# Exploring a minibinder against yeast cytochrome oxidase assembly factor 4

The target is cytochrome oxidase assembly factor 4 from Saccharomyces cerevisiae.

Target sequence: MSETGETSEYYKQALEEYKEVQEDEDPDVWDTRISKTGCYVENLALQLCHAETGDWRQCFNEMALFRKCWEKNGNRERVSTVDVDGTTSKDSEKKK

Starting binder sequence: SKEFRKKLRKEFIDSLADLRKLGEELKRELPYMSEEERKKAEEILKIIYFVIEVSLSTYRGANQ

Structure prediction before any mutation:
Amino acid sequence: MSETGETSEYYKQALEEYKEVQEDEDPDVWDTRISKTGCYVENLALQLCHAETGDWRQCFNEMALFRKCWEKNGNRERVSTVDVDGTTSKDSEKKK
Amino acid sequence: SKEFRKKLRKEFIDSLADLRKLGEELKRELPYMSEEERKKAEEILKIIYFVIEVSLSTYRGANQ
Repeated sequence: MSETGETSEYYKQALEEYKEVQEDEDPDVWDTRISKTGCYVENLALQLCHAETGDWRQCFNEMALFRKCWEKNGNRERVSTVDVDGTTSKDSEKKK
Repeated sequence: SKEFRKKLRKEFIDSLADLRKLGEELKRELPYMSEEERKKAEEILKIIYFVIEVSLSTYRGANQ
């Protein structure tokens, strides 16, 4: 049963690459920001899936795993860029 | 390697246009779907736009 998503071959490859990220003495801003989300490996696995397949439709599992990780780690979608004012994403309609 | 990751990142960011196109195509199909198909498509759309939003936000912040 591979619906748990823990058995993605891209995840294992991403995990190996993440070891290099942790050893990097001068990470760039992207590596730093994604690492802080707690979801670097899941994000990198998604990147690897698309690079290998060329087809986003084959990577929905990796996308879902990344989003699940994001939520599990307490990250908010776009809310953090506007400062937390107590508004939930369902509260305000998007500006046109 | 670092160069490998930067190449992947660039390809990933550049490919978000294709992901957005997929999302827009799926959104355009919603009215023609059965209720069961539409529910599944809406979940997929949430995931698609999530990936686009957080990736562009992260990338834009890296260019600040």

All structures here, and every verdict on how a change affects binding, are computed rather than measured.

## Trial 1: R5T/L19I/I44M

Binder R5 forms salt bridges with target E17, E20, D24 and D31 and hydrogen-bonds to Y40. Binder L19 touches target W56 and M63, and binder I44 meets target F60. Given R5T/L19I/I44M, the binder is predicted to bind worse.

I19 and M44 keep the same partners, but T5 only rests against target E17. Losing a positive charge amid these acids is the likeliest cause. The starting design remains the parent sequence.

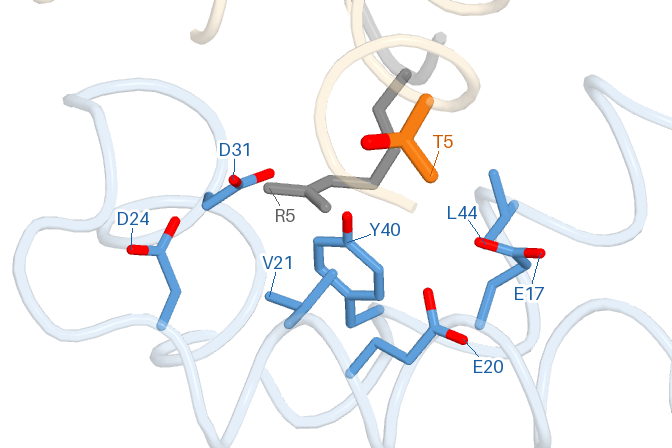
R5T, with the old side chain gray, the new one orange, and target residues including E17, E20, D24 and D31 blue. Throughout, dashed lines are the polar contacts of just the one model drawn; the text follows the consensus of the predictions, so the two can differ.

## Trial 2: L8M/R9Y/I13M

Binder L8 touches target L48, while binder R9 and I13 lie against target W30. R9 also pairs with target D28 and D31. With these changes, predicted binding drops.

M8 adds target Q47 and A51, but Y9 loses the salt bridges and M13 leaves W30. Those losses probably outweigh methionine's wider reach.

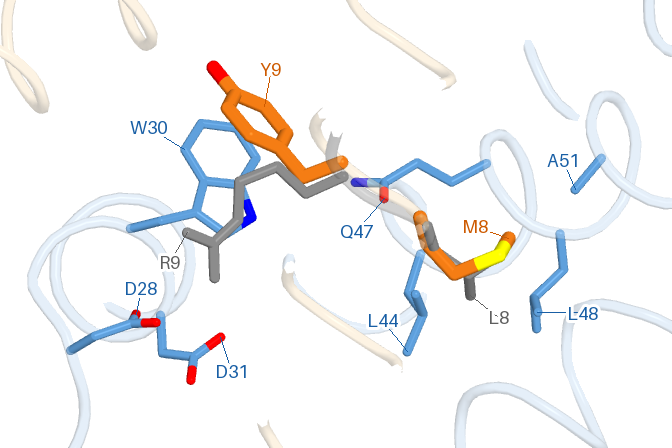
L8M/R9Y beside target D28, W30, D31, Q47 and L48.

## Trial 3: S1H/R9N/I47R

Binder S1 makes backbone hydrogen bonds with target E17 and E20, binder R9 pairs with target D28 and D31, and binder I47 touches target M63 and A64. The combination is predicted to harm binding.

H1 finds no lasting partner, and N9 trades salt bridges for hydrogen bonds to target W30 and Q47. Binder R47 keeps isoleucine's partners, so a looser hold on the target's acids seems the likelier cause.

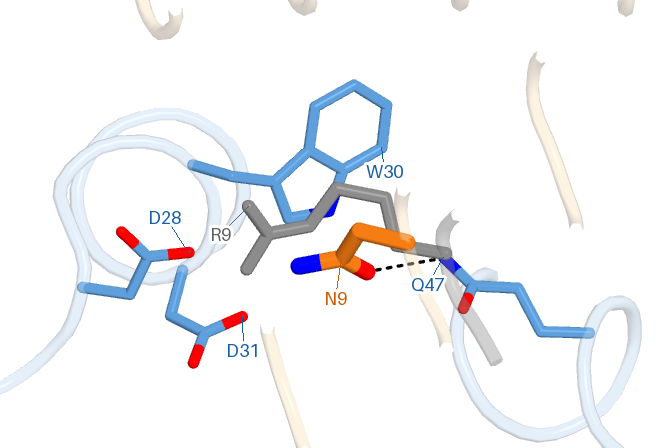
R9N near target D28, W30, D31 and Q47.

## Trial 4: F4N/V51W/G61A

Binder F4 rests on target L48, binder V51 sits against target L46 and M63, and binder G61 grazes target V29 and R33. In this variant, modelled binding is far weaker than in the parent sequence.

N4 loses contact and A61 stays marginal. W51 meets target N43, L46 and F66, while binder F12 comes away from L46. Tryptophan may crowd the hydrophobic core, though it is not tested alone.

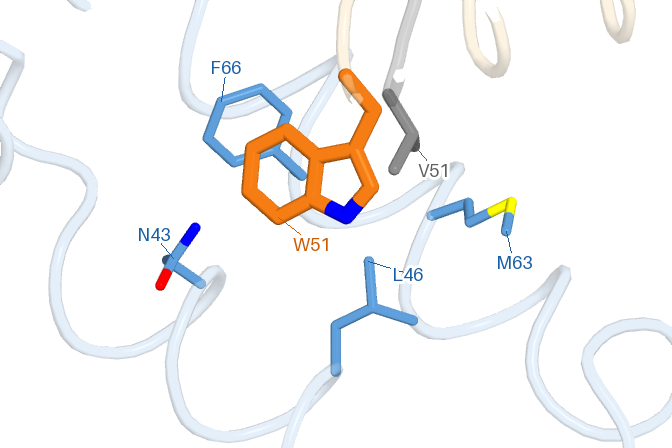
V51W among target N43, L46, M63 and F66.

## Trial 5: L22M/S55N/Y59W

Binder L22 touches target R57 and F60. Binder Y59 leans on target W30, which binder S55 only brushes. With L22M/S55N/Y59W, the binder is expected to bind better.

M22 adds target W56, N55 and W59 both lie against W30, and N55 hydrogen-bonds to target N43. Fuller coverage of the target's tryptophans and the new polar bond may each contribute. This variant becomes the parent sequence.

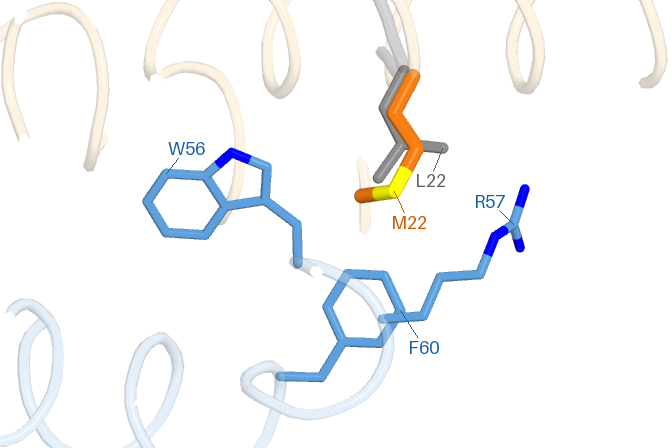
L22M beside target W56, R57 and F60.

## Trial 6: F4M/S15G/T58S

Binder F4 contacts target L48, and binder T58 contacts target W30 and I34. Binder S15 touches target W56 and shares a backbone hydrogen bond with it. Given these changes, predicted binding stays about level.

M4 shifts to target E17, G15 keeps only the hydrogen bond, and S58 keeps only W30. The surrendered contacts appear dispensable, but without a gain the parent sequence stays.

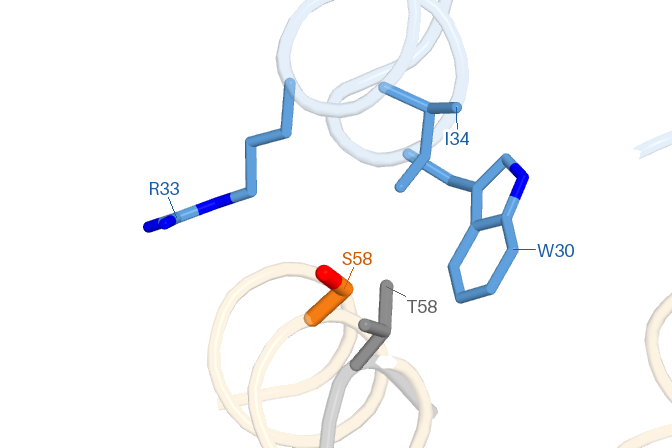
T58S near target W30, R33 and I34.

## Trial 7: L8M/V54F

Binder L8 now touches target Q47 and L48, and binder V54 meets target F66 and W70. The pair makes little difference to computed binding.

M8 again adds target A51, while F54 keeps F66 and exchanges W70 for target I34 and T37. Both sites seem to accommodate a longer hydrophobic side chain without profiting, so neither change is kept.

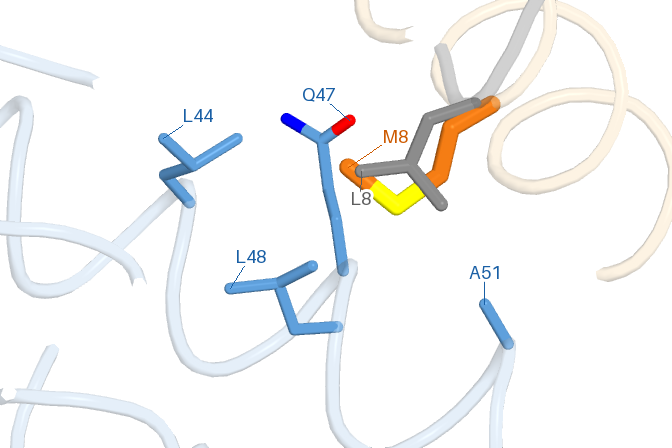
L8M beside target L44, Q47, L48 and A51.

## Trial 8: S15G/K46R

Binder S15 lies against target W56, and binder K46 skims target R67. The variant is predicted to bind about as strongly as the parent sequence, which is retained.

G15 again preserves the backbone hydrogen bond. Binder R46 settles against R67, but bringing positive charges together may cancel the benefit of that contact.

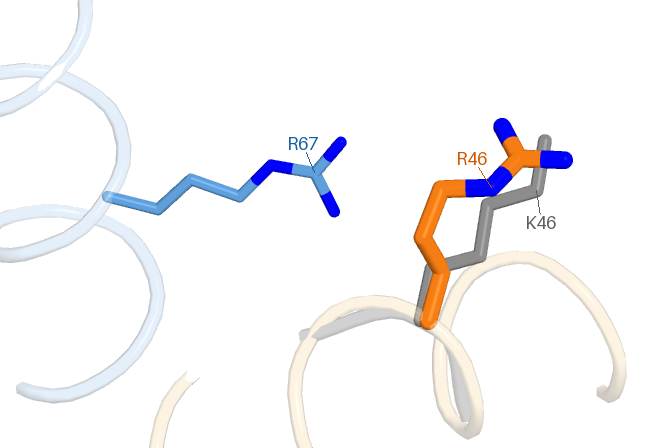
K46R next to target R67.

## Trial 9: S15A/K27E/E42L

Binder S15 contacts target W56, whereas binder K27 and E42 have no regular target partner. If the binder receives S15A/K27E/E42L, it is predicted to bind better.

A15 keeps serine's interactions, and E27 and L42 remain off the interface, so contacts do not explain the gain. Alanine's preference for helices could play a part. All three changes enter the parent sequence.

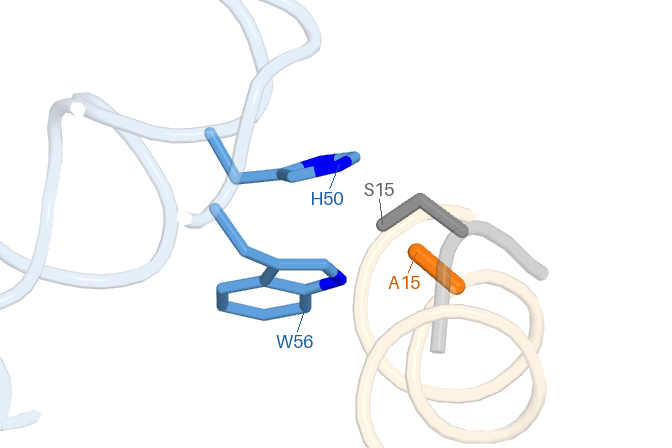
S15A beside target H50 and W56.

## Trial 10: R9N/I13W/L19F

Binder R9 pairs with target D28 and D31, binder I13 touches target W30, and binder L19 meets target W56 and M63. With these changes, predicted binding falls sharply.

N9 loses the salt bridges and W13 makes no stable contact. F19 keeps its partners, but binder A15 separates from W56. Lost charge pairing and awkward aromatic bulk plausibly add up.

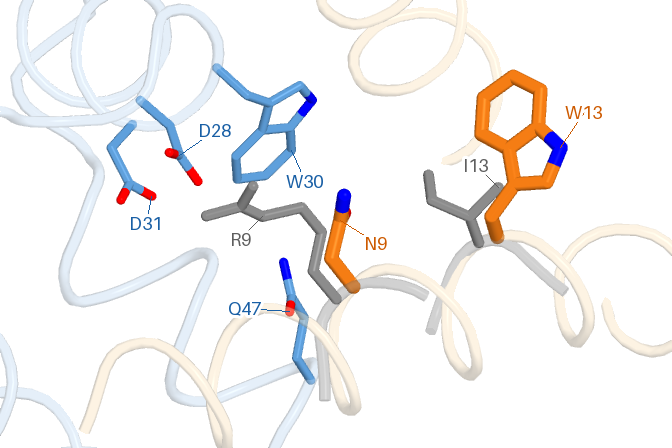
R9N/I13W near target D28, W30, D31 and Q47.

## Trial 11: R5W/E53W

Binder R5 engages target E17, E20, V21, D31 and Y40, while binder E53 hardly reaches target V79. The changes are predicted to be slightly harmful to binding.

W5 lies on target E17 and L44, and W53 on target R78. Arginine's salt bridges vanish, as do binder S1's hydrogen bonds. The broad tryptophan rings may partly compensate, which the small threonine of trial 1 could hardly do.

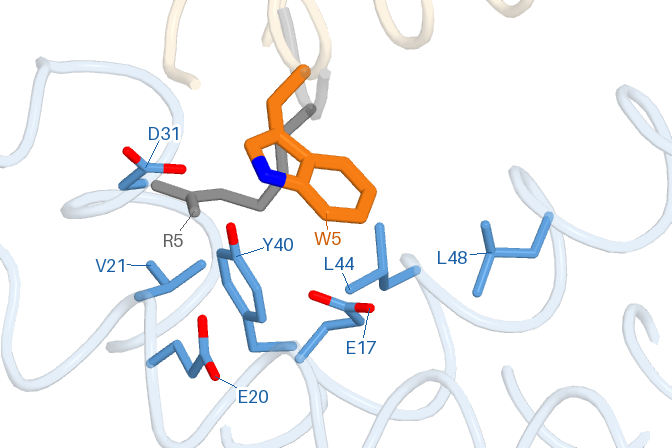
R5W among target E17, E20, D31, Y40 and L44.

## Trial 12: F4M/L45I

Binder F4 touches target L48, and binder L45 is off the interface. In this variant, modelled binding is about as strong as in the parent sequence.

Neither new residue holds a target contact, and binder L8 leaves target Q47 and L48. As in trial 6, the F4 ring appears to matter little. Neither change is adopted.

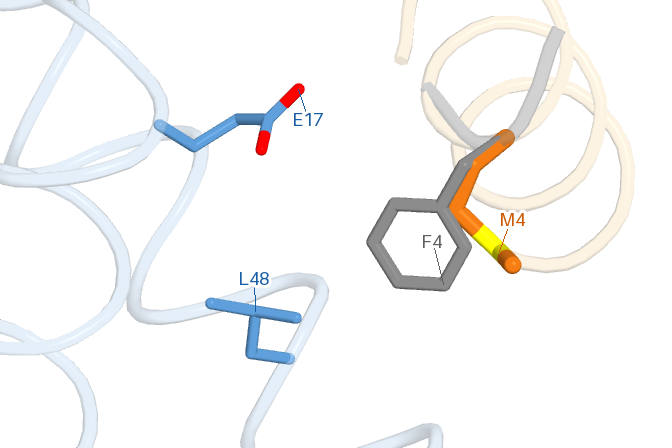
F4M with target E17 and L48.

## Trial 13: A15S/A17P/M22E

Binder A15 contacts target W56, binder A17 has no partner, and binder M22 spans target W56, R57 and F60. Given A15S/A17P/M22E, the binder is expected to bind worse.

S15 now only grazes W56, and E22 trades methionine's packing for a salt bridge with R57. That exchange may be unfavorable, and proline, lacking a backbone amide hydrogen, may distort the binder's first helix.

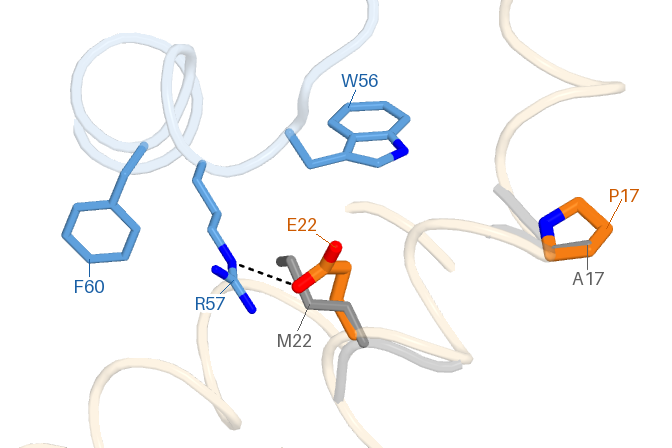
A17P/M22E with target W56, R57 and F60.

## Trial 14: K2H/F12L/A62W

Binder K2 pairs with target D24 and hydrogen-bonds to the D26 backbone. Binder F12 sits among target L46, Q47 and W56, and binder A62 against target V29 and W30. With these changes, computed binding drops steeply.

H2 and W62 both reach target D28, L12 exchanges L46 for W30, and binder R5 loses target E17 and E20. Disrupted charge pairing and a less filled core are both plausible causes.

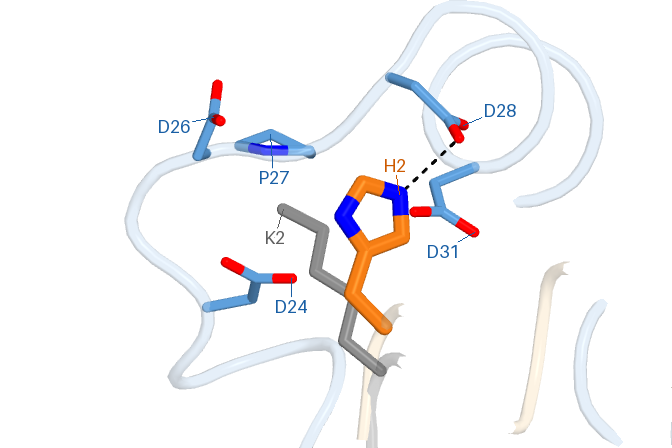
K2H near target D24, D26 and D28.

## Trial 15: I44V/Y49M

Binder I44 touches target F60, while binder Y49 has no consistent target contact. The changes are roughly neutral for predicted binding and are not kept.

V44 still reaches F60, and M49 stays unengaged. Binder M22 and I48 leave F60 as binder I47 arrives, suggesting that this patch accepts several arrangements.

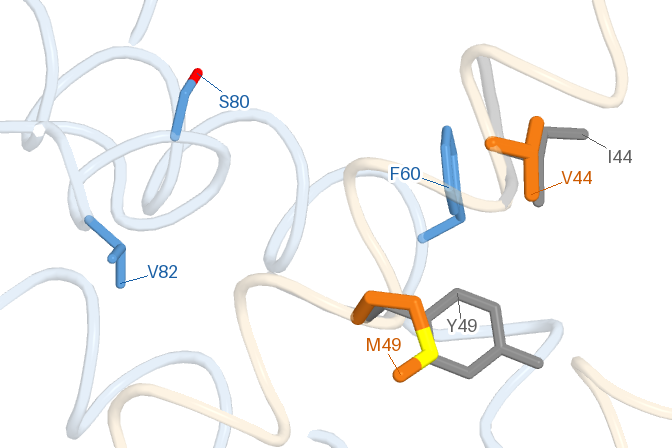
I44V/Y49M with target F60, S80 and V82.

## Trial 16: K21R/G61A

Binder K21 lies off the interface, and binder G61 brushes target V29 and R33. In this variant, predicted binding is slightly stronger than in the parent sequence.

R21 remains unengaged, while A61 rests on R33. Its methyl group may add contact and steady the second helix, although K21R could contribute too. This also suggests that the decline in trial 4 stems from the changes accompanying G61A. Both changes are kept.

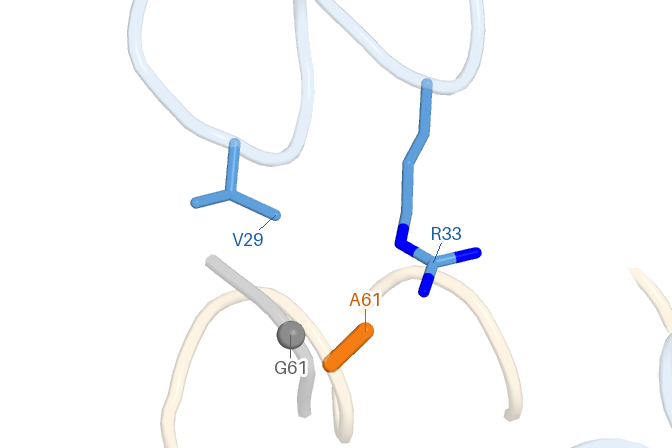
G61A beside target V29 and R33.

## The resulting design and what the target favors

The best design carries S15A/K21R/L22M/K27E/E42L/S55N/Y59W/G61A. It is predicted to bind far better than the starting binder, with a confidently modelled interface.

Final sequence: SKEFRKKLRKEFIDALADLRRMGEELERELPYMSEEERKKALEILKIIYFVIEVNLSTWRAANQ

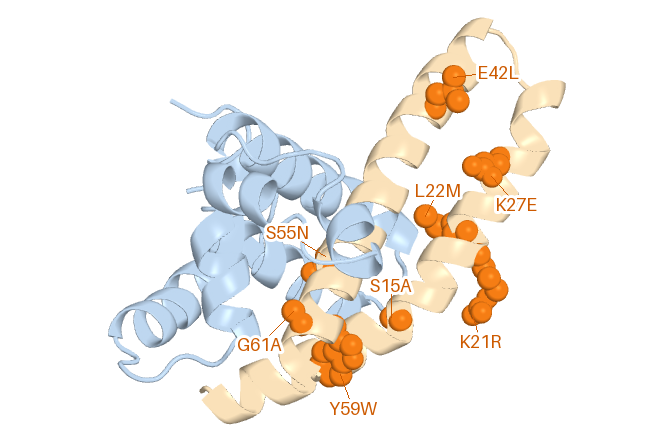
The final complex, with the target pale blue, the binder pale orange, and side chains that differ from the start as orange spheres.

The predictions favor positive side chains facing the target's acidic stretch from E17 to D31: arginine at binder positions 5 and 9, and probably lysine at 2. Every variant replacing one of them fares worse, though always alongside other changes.

They also favor a well-fitted hydrophobic face. Binder F12, A15, L16, L19 and M22 cover target W56, while binder I44, I47, F50, V51 and V54 line the target helix from F60 to W70. Binder I13, N55, T58, W59 and A62 surround target W30, with N55 also hydrogen-bonding to target N43 and the small binder A61 touching target R33.

Binder positions 4, 8, 44 and 54 appear to tolerate other hydrophobic residues. Judging from combined changes, the predictions argue against removing the positive charges, shrinking F12, placing tryptophan at binder positions 13, 51 or 62, or putting proline inside the first helix.